User: The target is a bacterial PqqD family peptide modification chaperone: MGKLTRNPSVNWRVETHREERALEALLDPEREGEDLETGTVGTVTLLSDGVMHQLNLMGGEIWKLCDGSLDRNGILDSLMQTFEADRQTVKEDLDEFLSDMIRRGLMHEGK
My starting nanobody is: QVQLQESGGGLVQAGGSLRLSCAASGNVDIRKRMGWYRQAPGKEREFVAAIVGGVATEYADSVKGRFTISRDNAKNTVYLQMNSLKPEDTAVYYCASGGDRYWGQGTQVTVSS

Co-folded model of the target and the binder:
């Protein structure tokens, strides 16, 4: 499994206000059962070919980790240190996201 | 056998809202890329929105800020919440599974001025 690298021609930004709000919700000890899939808050935005991609907190972390230094397992391990979620569920979501981004040329998986 | 079934379309006044549902059945895995497309009479089918894994949503420029895609894994259903509707949103809306290449039959949305 090769290292994951963002396509450098993709424009992206961190939505700092949304990211701060998402982190506060994640770290709130009174938070109950926040569903990662209901993440309508776009913490990182990608702009490519007339499409706006809104990544939730986990998606934004994945995108940031794809700097050429980690393979899929390294990314998964890093996510498991930040998010209290089922490892297999996170792995399935990570694999689908990475495969889709690679297929569309927004990301590259090296050897 | 029907793999994707859209519902929730109808007639609505400009500025109104509708929520479309796409119920998936059979071998359709909604954890893969799921999308909404639309086709107005005499026009080509165009991308509206997609959801990819539990982590990313995508929107065409023409609908960003007004439409929200979401999913409910327990119900095996994908939704498109459409707010601030405009007459140019009038179209047949289709749900599609990008990984499985399944398309629904479509649901008509008509926005009157």
């Amino acid at each position: 499994m090769g290292k994951l690298t963002r396509n450098p021609s993709v424009n992206w930004r961190v939505e700092t206000h949304r990211e701060e709000r998402a982190l506060e919700a994640l770290l709130d000890p009174e938070r109950e059962g926040e569903d990662l899939e209901t993440g309508t808050v776009g913490t990182v935005t990608l702009l490519s070919d007339g499409v706006m991609h809104q990544l939730n907190l986990m998606g934004g972390e994945i995108w940031k980790l794809c700097d050429g230094s980690l393979d899929r397992n390294g990314i998964l391990d890093s996510l498991m240190q930040t998010f209290e979620a089922d490892r297999q569920t996170v792995k399935e979501d990570l694999d689908e996201f990475l495969s889709d981004m690679i297929r569309r040329g927004l990301m590259h998986e090296g050897k | 056998q029907v793999q994707l079934q859209e519902s929730g379309g109808g007639l609505v006044q400009a500025g109104g809202s509708l929520r479309l549902s796409c119920a998936a059945s059979g071998n359709v895995d909604i954890r893969k890329r799921m999308g909404w497309y639309r086709q107005a009479p005499g026009k080509e089918r165009e991308f509206v929105a997609a959801i990819v894994g539990g982590v990313a949503t995508e929107y065409a420029d023409s609908v960003k800020g007004r439409f929200t895609i979401s999913r409910d894994n327990a119900k095996n259903t994908v939704y498109l919440q459409m707010n601030s509707l405009k007459p140019e949103d009038t179209a047949v809306y289709y749900c599609a599974s990008g990984g499985d290449r399944y398309w629904g039959q479509g649901t008509q949305v008509t926005v009157s001025s």
Where does it sit?

Reply: Everything here, structures and outcomes alike, is predicted and may differ from real binding. Numbering is sequential along each chain, not an antibody scheme.

The binder's CDR2 pairs with a target strand, making backbone hydrogen bonds to target M52, Q54 and N56, while binder V55 and A56 rest against target F97 on a helix. In CDR1, binder R31 and R33 form salt bridges with target E92 and D100. Each trial edits the best design so far, called the template.

User: Would T57F outcompete the starting design?

Reply: Yes, it is predicted to, and it becomes the template. Binder T57 hydrogen-bonds to the backbone of target Q54 through both its backbone and its hydroxyl. Phenylalanine keeps the backbone pairing and lies against target T40 and N56. That packing seems to outweigh the lost hydroxyl bond.

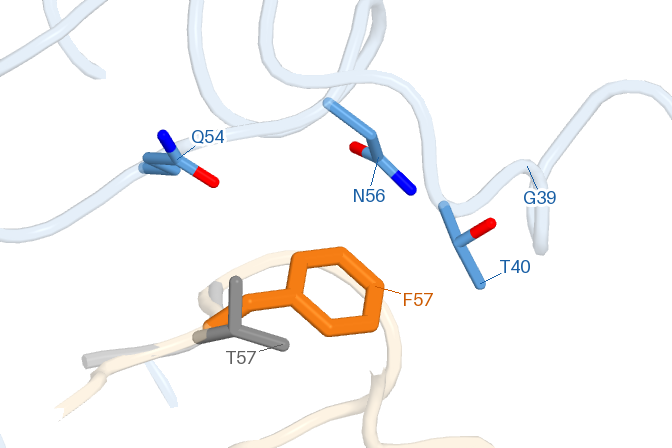
T57F, with the old side chain gray, the new one orange, and target G39, T40, Q54 and N56 blue. Throughout, dashed lines are the polar contacts of just the one model drawn; a bond that most other predictions lack is treated as absent in the text.

User: What does A56D do to binding strength?

Reply: Predicted strength rises greatly, so D56 joins the template. Alanine touches only target F97. Aspartate also meets target H53 and L55 and hydrogen-bonds to H53. This fuller fit apparently more than pays for placing a negative charge near target D100.

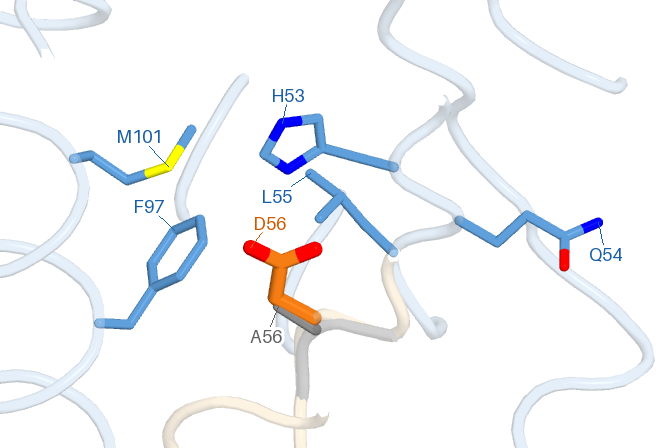
A56D with target H53, L55, F97 and M101.

User: Before I order V55S, does it hurt binding?

Reply: Yes, predicted binding suffers badly. Binder V55 pairs with the backbone of target N56 and nestles against target M58, G59 and F97. With serine, the binder cannot be placed reliably, so there are no new contacts to read. A small polar group probably cannot replace valine on this largely nonpolar patch.

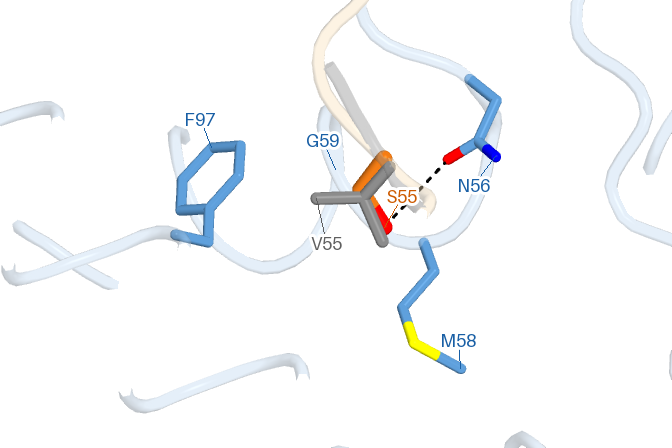
V55S with target N56, M58, G59 and F97.

User: Is D56E predicted to be the better binder?

Reply: No, it is predicted to be far worse. Glutamate retains aspartate's contacts, reaches target M101 and adds a salt bridge with target R104. However, binder R33 and Y59 lose backbone hydrogen bonds to target E96 and M52, and binder F47 leaves target V51. The longer side chain may push the surrounding interface out of alignment.

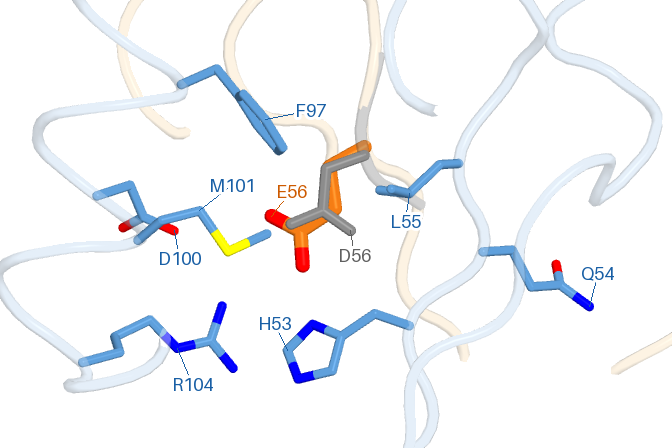
D56E with target H53, L55, F97, M101 and R104.

User: Would R33S and V52L together be worth keeping?

Reply: No, modelled binding declines sharply. Serine keeps binder R33's backbone bond to target E96 and avoids its proximity to positive target R103 and R104, but forfeits the salt bridge with target D100. Leucine adds target F97 to valine's contacts with target E96 and D100. The missing bridge, the extra bulk or both could be responsible.

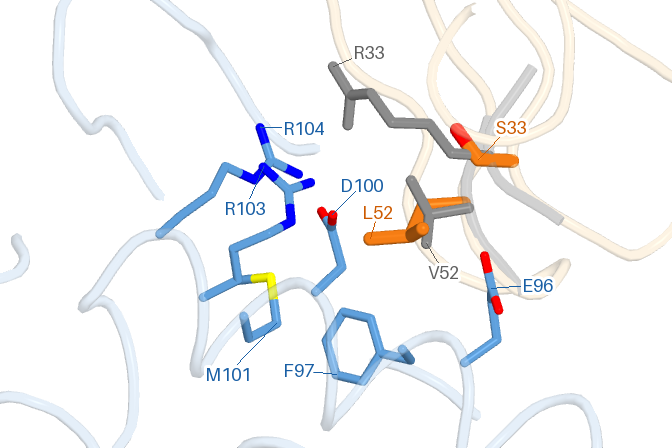
R33S and V52L with target E96, F97, D100, R103 and R104.

User: Would you expect K32R to loosen the binder's hold?

Reply: No, the expected hold is about the same, and the template keeps K32. Both side chains lie against target E96 and form a salt bridge with it, so either positive group seems adequate.

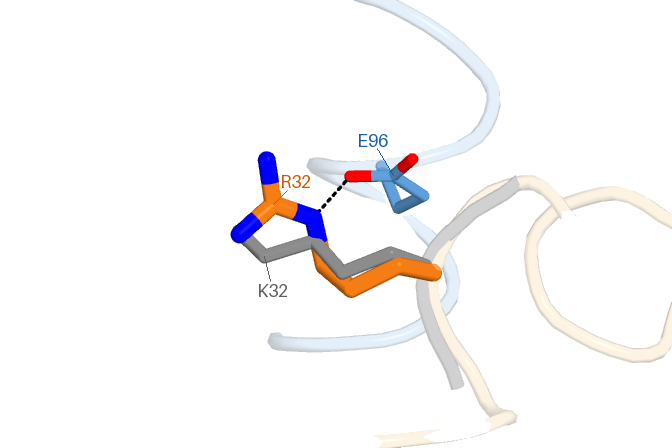
K32R with target E96.

User: Would F57I beat the template for the target?

Reply: No, it is predicted to lose by a wide margin. Isoleucine preserves the backbone pairing with target Q54 but loses the ring's contact with target N56. Binder F47 and Y59 also stop packing against target V51 and M52. A side chain that branches near the backbone may fit here less well than a flat ring.

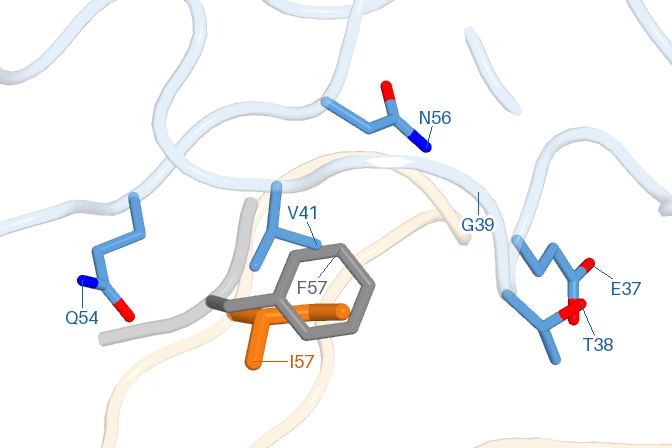
F57I with target G39, V41, Q54 and N56.

User: How does Y59L affect binding strength?

Reply: Computed strength is essentially unaffected, and Y59 stays. Leucine loses tyrosine's packing against target M52 but retains the backbone hydrogen bond to it, suggesting that the backbone matters more here than the ring.

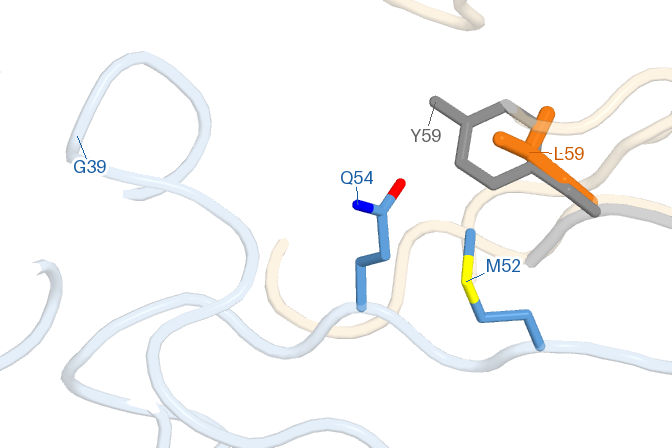
Y59L with target G39, M52 and Q54.

User: Before V52T with F57L goes on the order sheet, does the pair hurt?

Reply: Yes, binding is predicted to suffer. Binder T52 touches target D100 but no longer E96. Binder L57 keeps its backbone pairing and leans on target T40 and Q54 instead of N56. Binder R33 and E58 lose hydrogen bonds to target E96 and H53, and binder D72 approaches the similarly charged target E34. This trial alone cannot divide the blame.

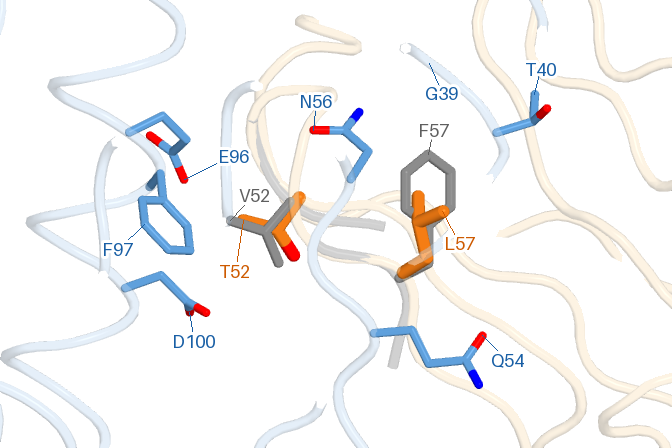
V52T and F57L with target T40, Q54, N56, E96 and D100.

User: Does V52I make the better binder?

Reply: No, the prediction is much worse. Isoleucine touches target E96 and D100 just as valine does, so the contacts do not explain the drop. There may be little room for the extra carbon.

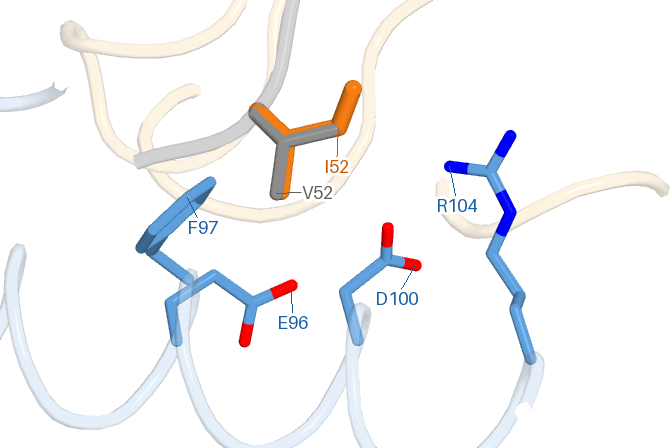
V52I with target E96, F97, D100 and R104.

User: If I adopt V52L and V55T, are they worth keeping?

Reply: No, predicted binding falls steeply. In the template, V52 meets target E96 and D100, and V55 covers the patch around target M58 and F97. The variant has no dependable docked arrangement. Added bulk at binder position 52 and polarity at 55 are both plausible causes, given V52I and V55S.

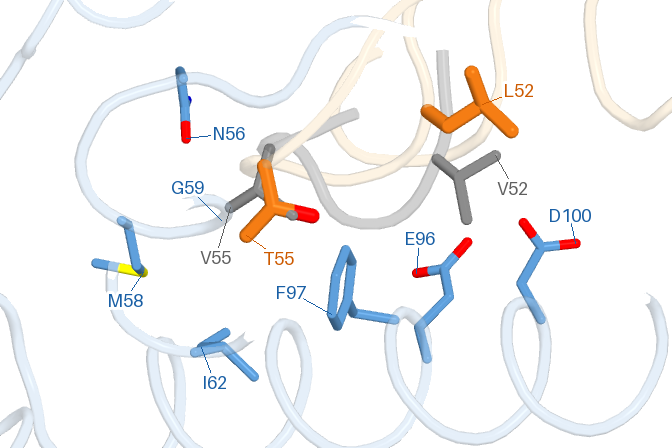
V52L and V55T with target N56, M58, E96, F97 and D100.

User: Would G53R loosen the hold?

Reply: Yes, the modelled hold loosens greatly. Binder G53 only grazes target D93 and E96. Arginine presses against both and forms salt bridges with target E92 and D93. Yet binder V55 loses packing with target N56 and M58, and binder R33 loses its backbone bond to target E96. Making room for arginine seems to cost more than the bridges return.

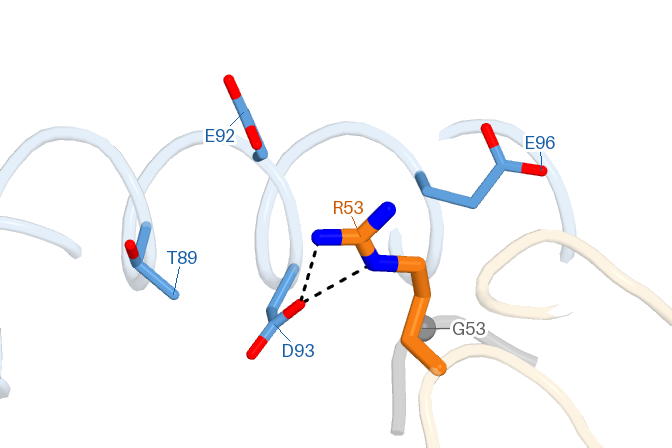
G53R with target T89, E92, D93 and E96.

User: Would V52T alone outcompete the template?

Reply: No, it is expected to lose. Threonine resembles valine in shape and still touches target E96 and D100. However, binder E58 loses its hydrogen bond to target H53, and binder F47 and Y59 lose packing with target V51 and M52. The hydroxyl may shift how the binder sits. This edit could also account for the decline seen with F57L alongside it.

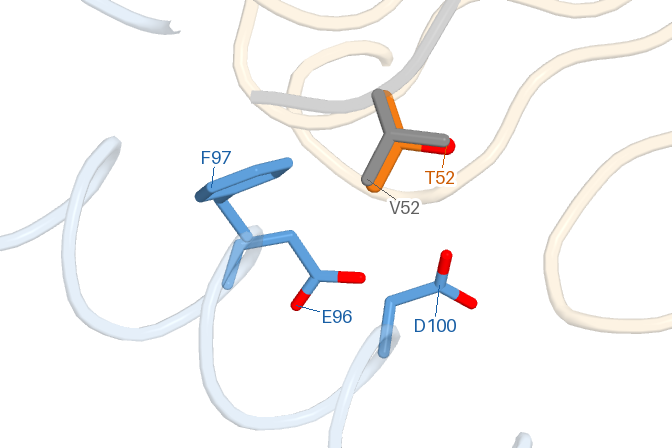
V52T with target E96, F97 and D100.

User: What is the impact of R31H on binding strength?

Reply: Predicted strength hardly changes, so R31 remains. Arginine forms salt bridges with target E92 and D93 and a hydrogen bond to the backbone of target T89, whereas histidine merely brushes target D93 and E96. Those bonds apparently add little, perhaps because water competes for them.

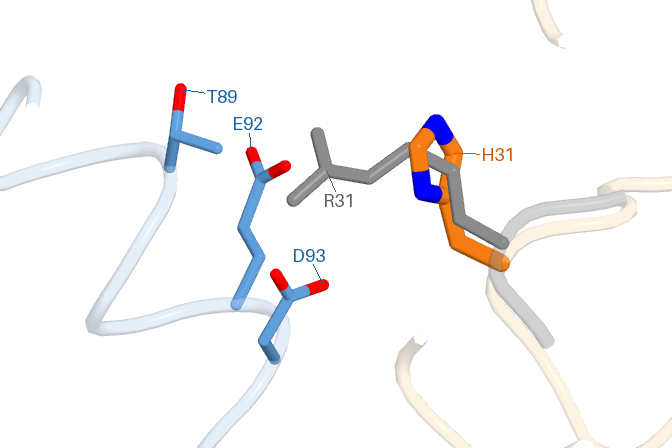
R31H with target T89, E92 and D93.

User: Is the variant with G54N and E58Q the better binder?

Reply: Yes, it is predicted better, and both edits enter the template. Binder N54 keeps glycine's backbone bond to target N56 and adds contact with target D93. Binder Q58 still rests on target V51 and H53, but trades glutamate's hydrogen bond to H53 and salt bridge with target R104 for hydrogen bonds to target D100 and R104. The added packing or relief of repulsion from D100 could help, but neither edit is tested alone.

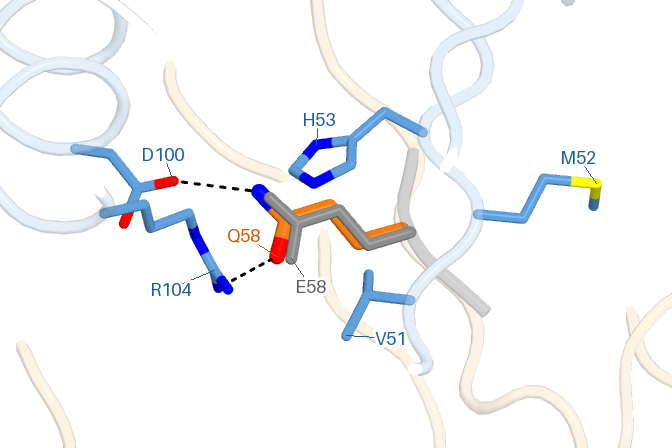
E58Q with target V51, H53, D100 and R104.

User: Would R31K with D56M be worth adopting?

Reply: No, computed binding declines heavily. At binder position 31, the salt bridge moves from target D93 to E92. Methionine reaches target D100 and M101 without aspartate's repulsion, but loses the hydrogen bond to target H53. Binder V55 and F57 also stop packing against target N56, although binder K32 gains a salt bridge with target E96. Given R31H and D56E, the longer residue at 56 is the likelier cause, though the pair cannot prove it.

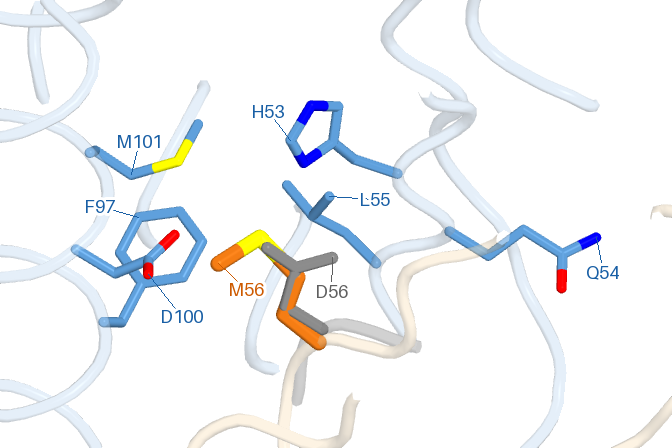
D56M with target H53, L55, F97, D100 and M101.

User: Which design comes out best?

Reply: The template carrying G54N, A56D, T57F and E58Q has a confidently modelled interface and is predicted to bind far better than the start. Its sequence is: QVQLQESGGGLVQAGGSLRLSCAASGNVDIRKRMGWYRQAPGKEREFVAAIVGNVDFQYADSVKGRFTISRDNAKNTVYLQMNSLKPEDTAVYYCASGGDRYWGQGTQVTVSS

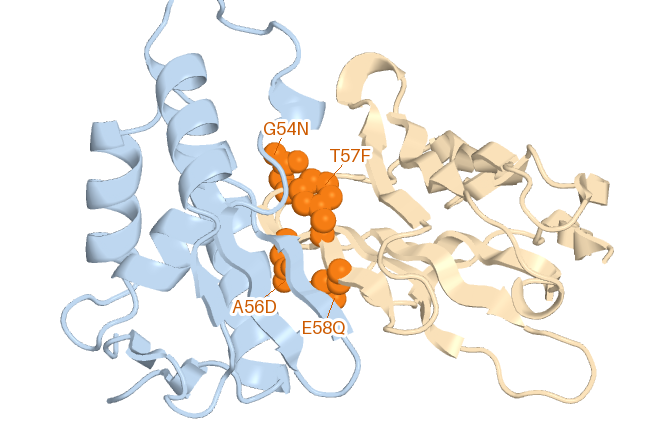
The final complex, with the target pale blue, the binder pale orange and the changed side chains as orange spheres.

User: What does this target want from a binder?

Reply: The predictions favor a CDR2 whose backbone at positions 55, 57 and 59 pairs with target N56, Q54 and M52. On the binder, they favor valine at 52, nonpolar valine at 55, a short aspartate at 56 bonding to target H53, and an aromatic ring at 57. Neutral amides at 54 and 58 are favored as a pair. Binder R33's salt bridge may matter too, while positions 31, 32 and 59 tolerate the single edits tried.

They disfavor larger or polar replacements at binder position 52, arginine for glycine at 53, polar residues at 55, longer ones at 56 and isoleucine at 57. Extra salt bridges appear to be a poor trade when they disturb existing backbone bonds and packing.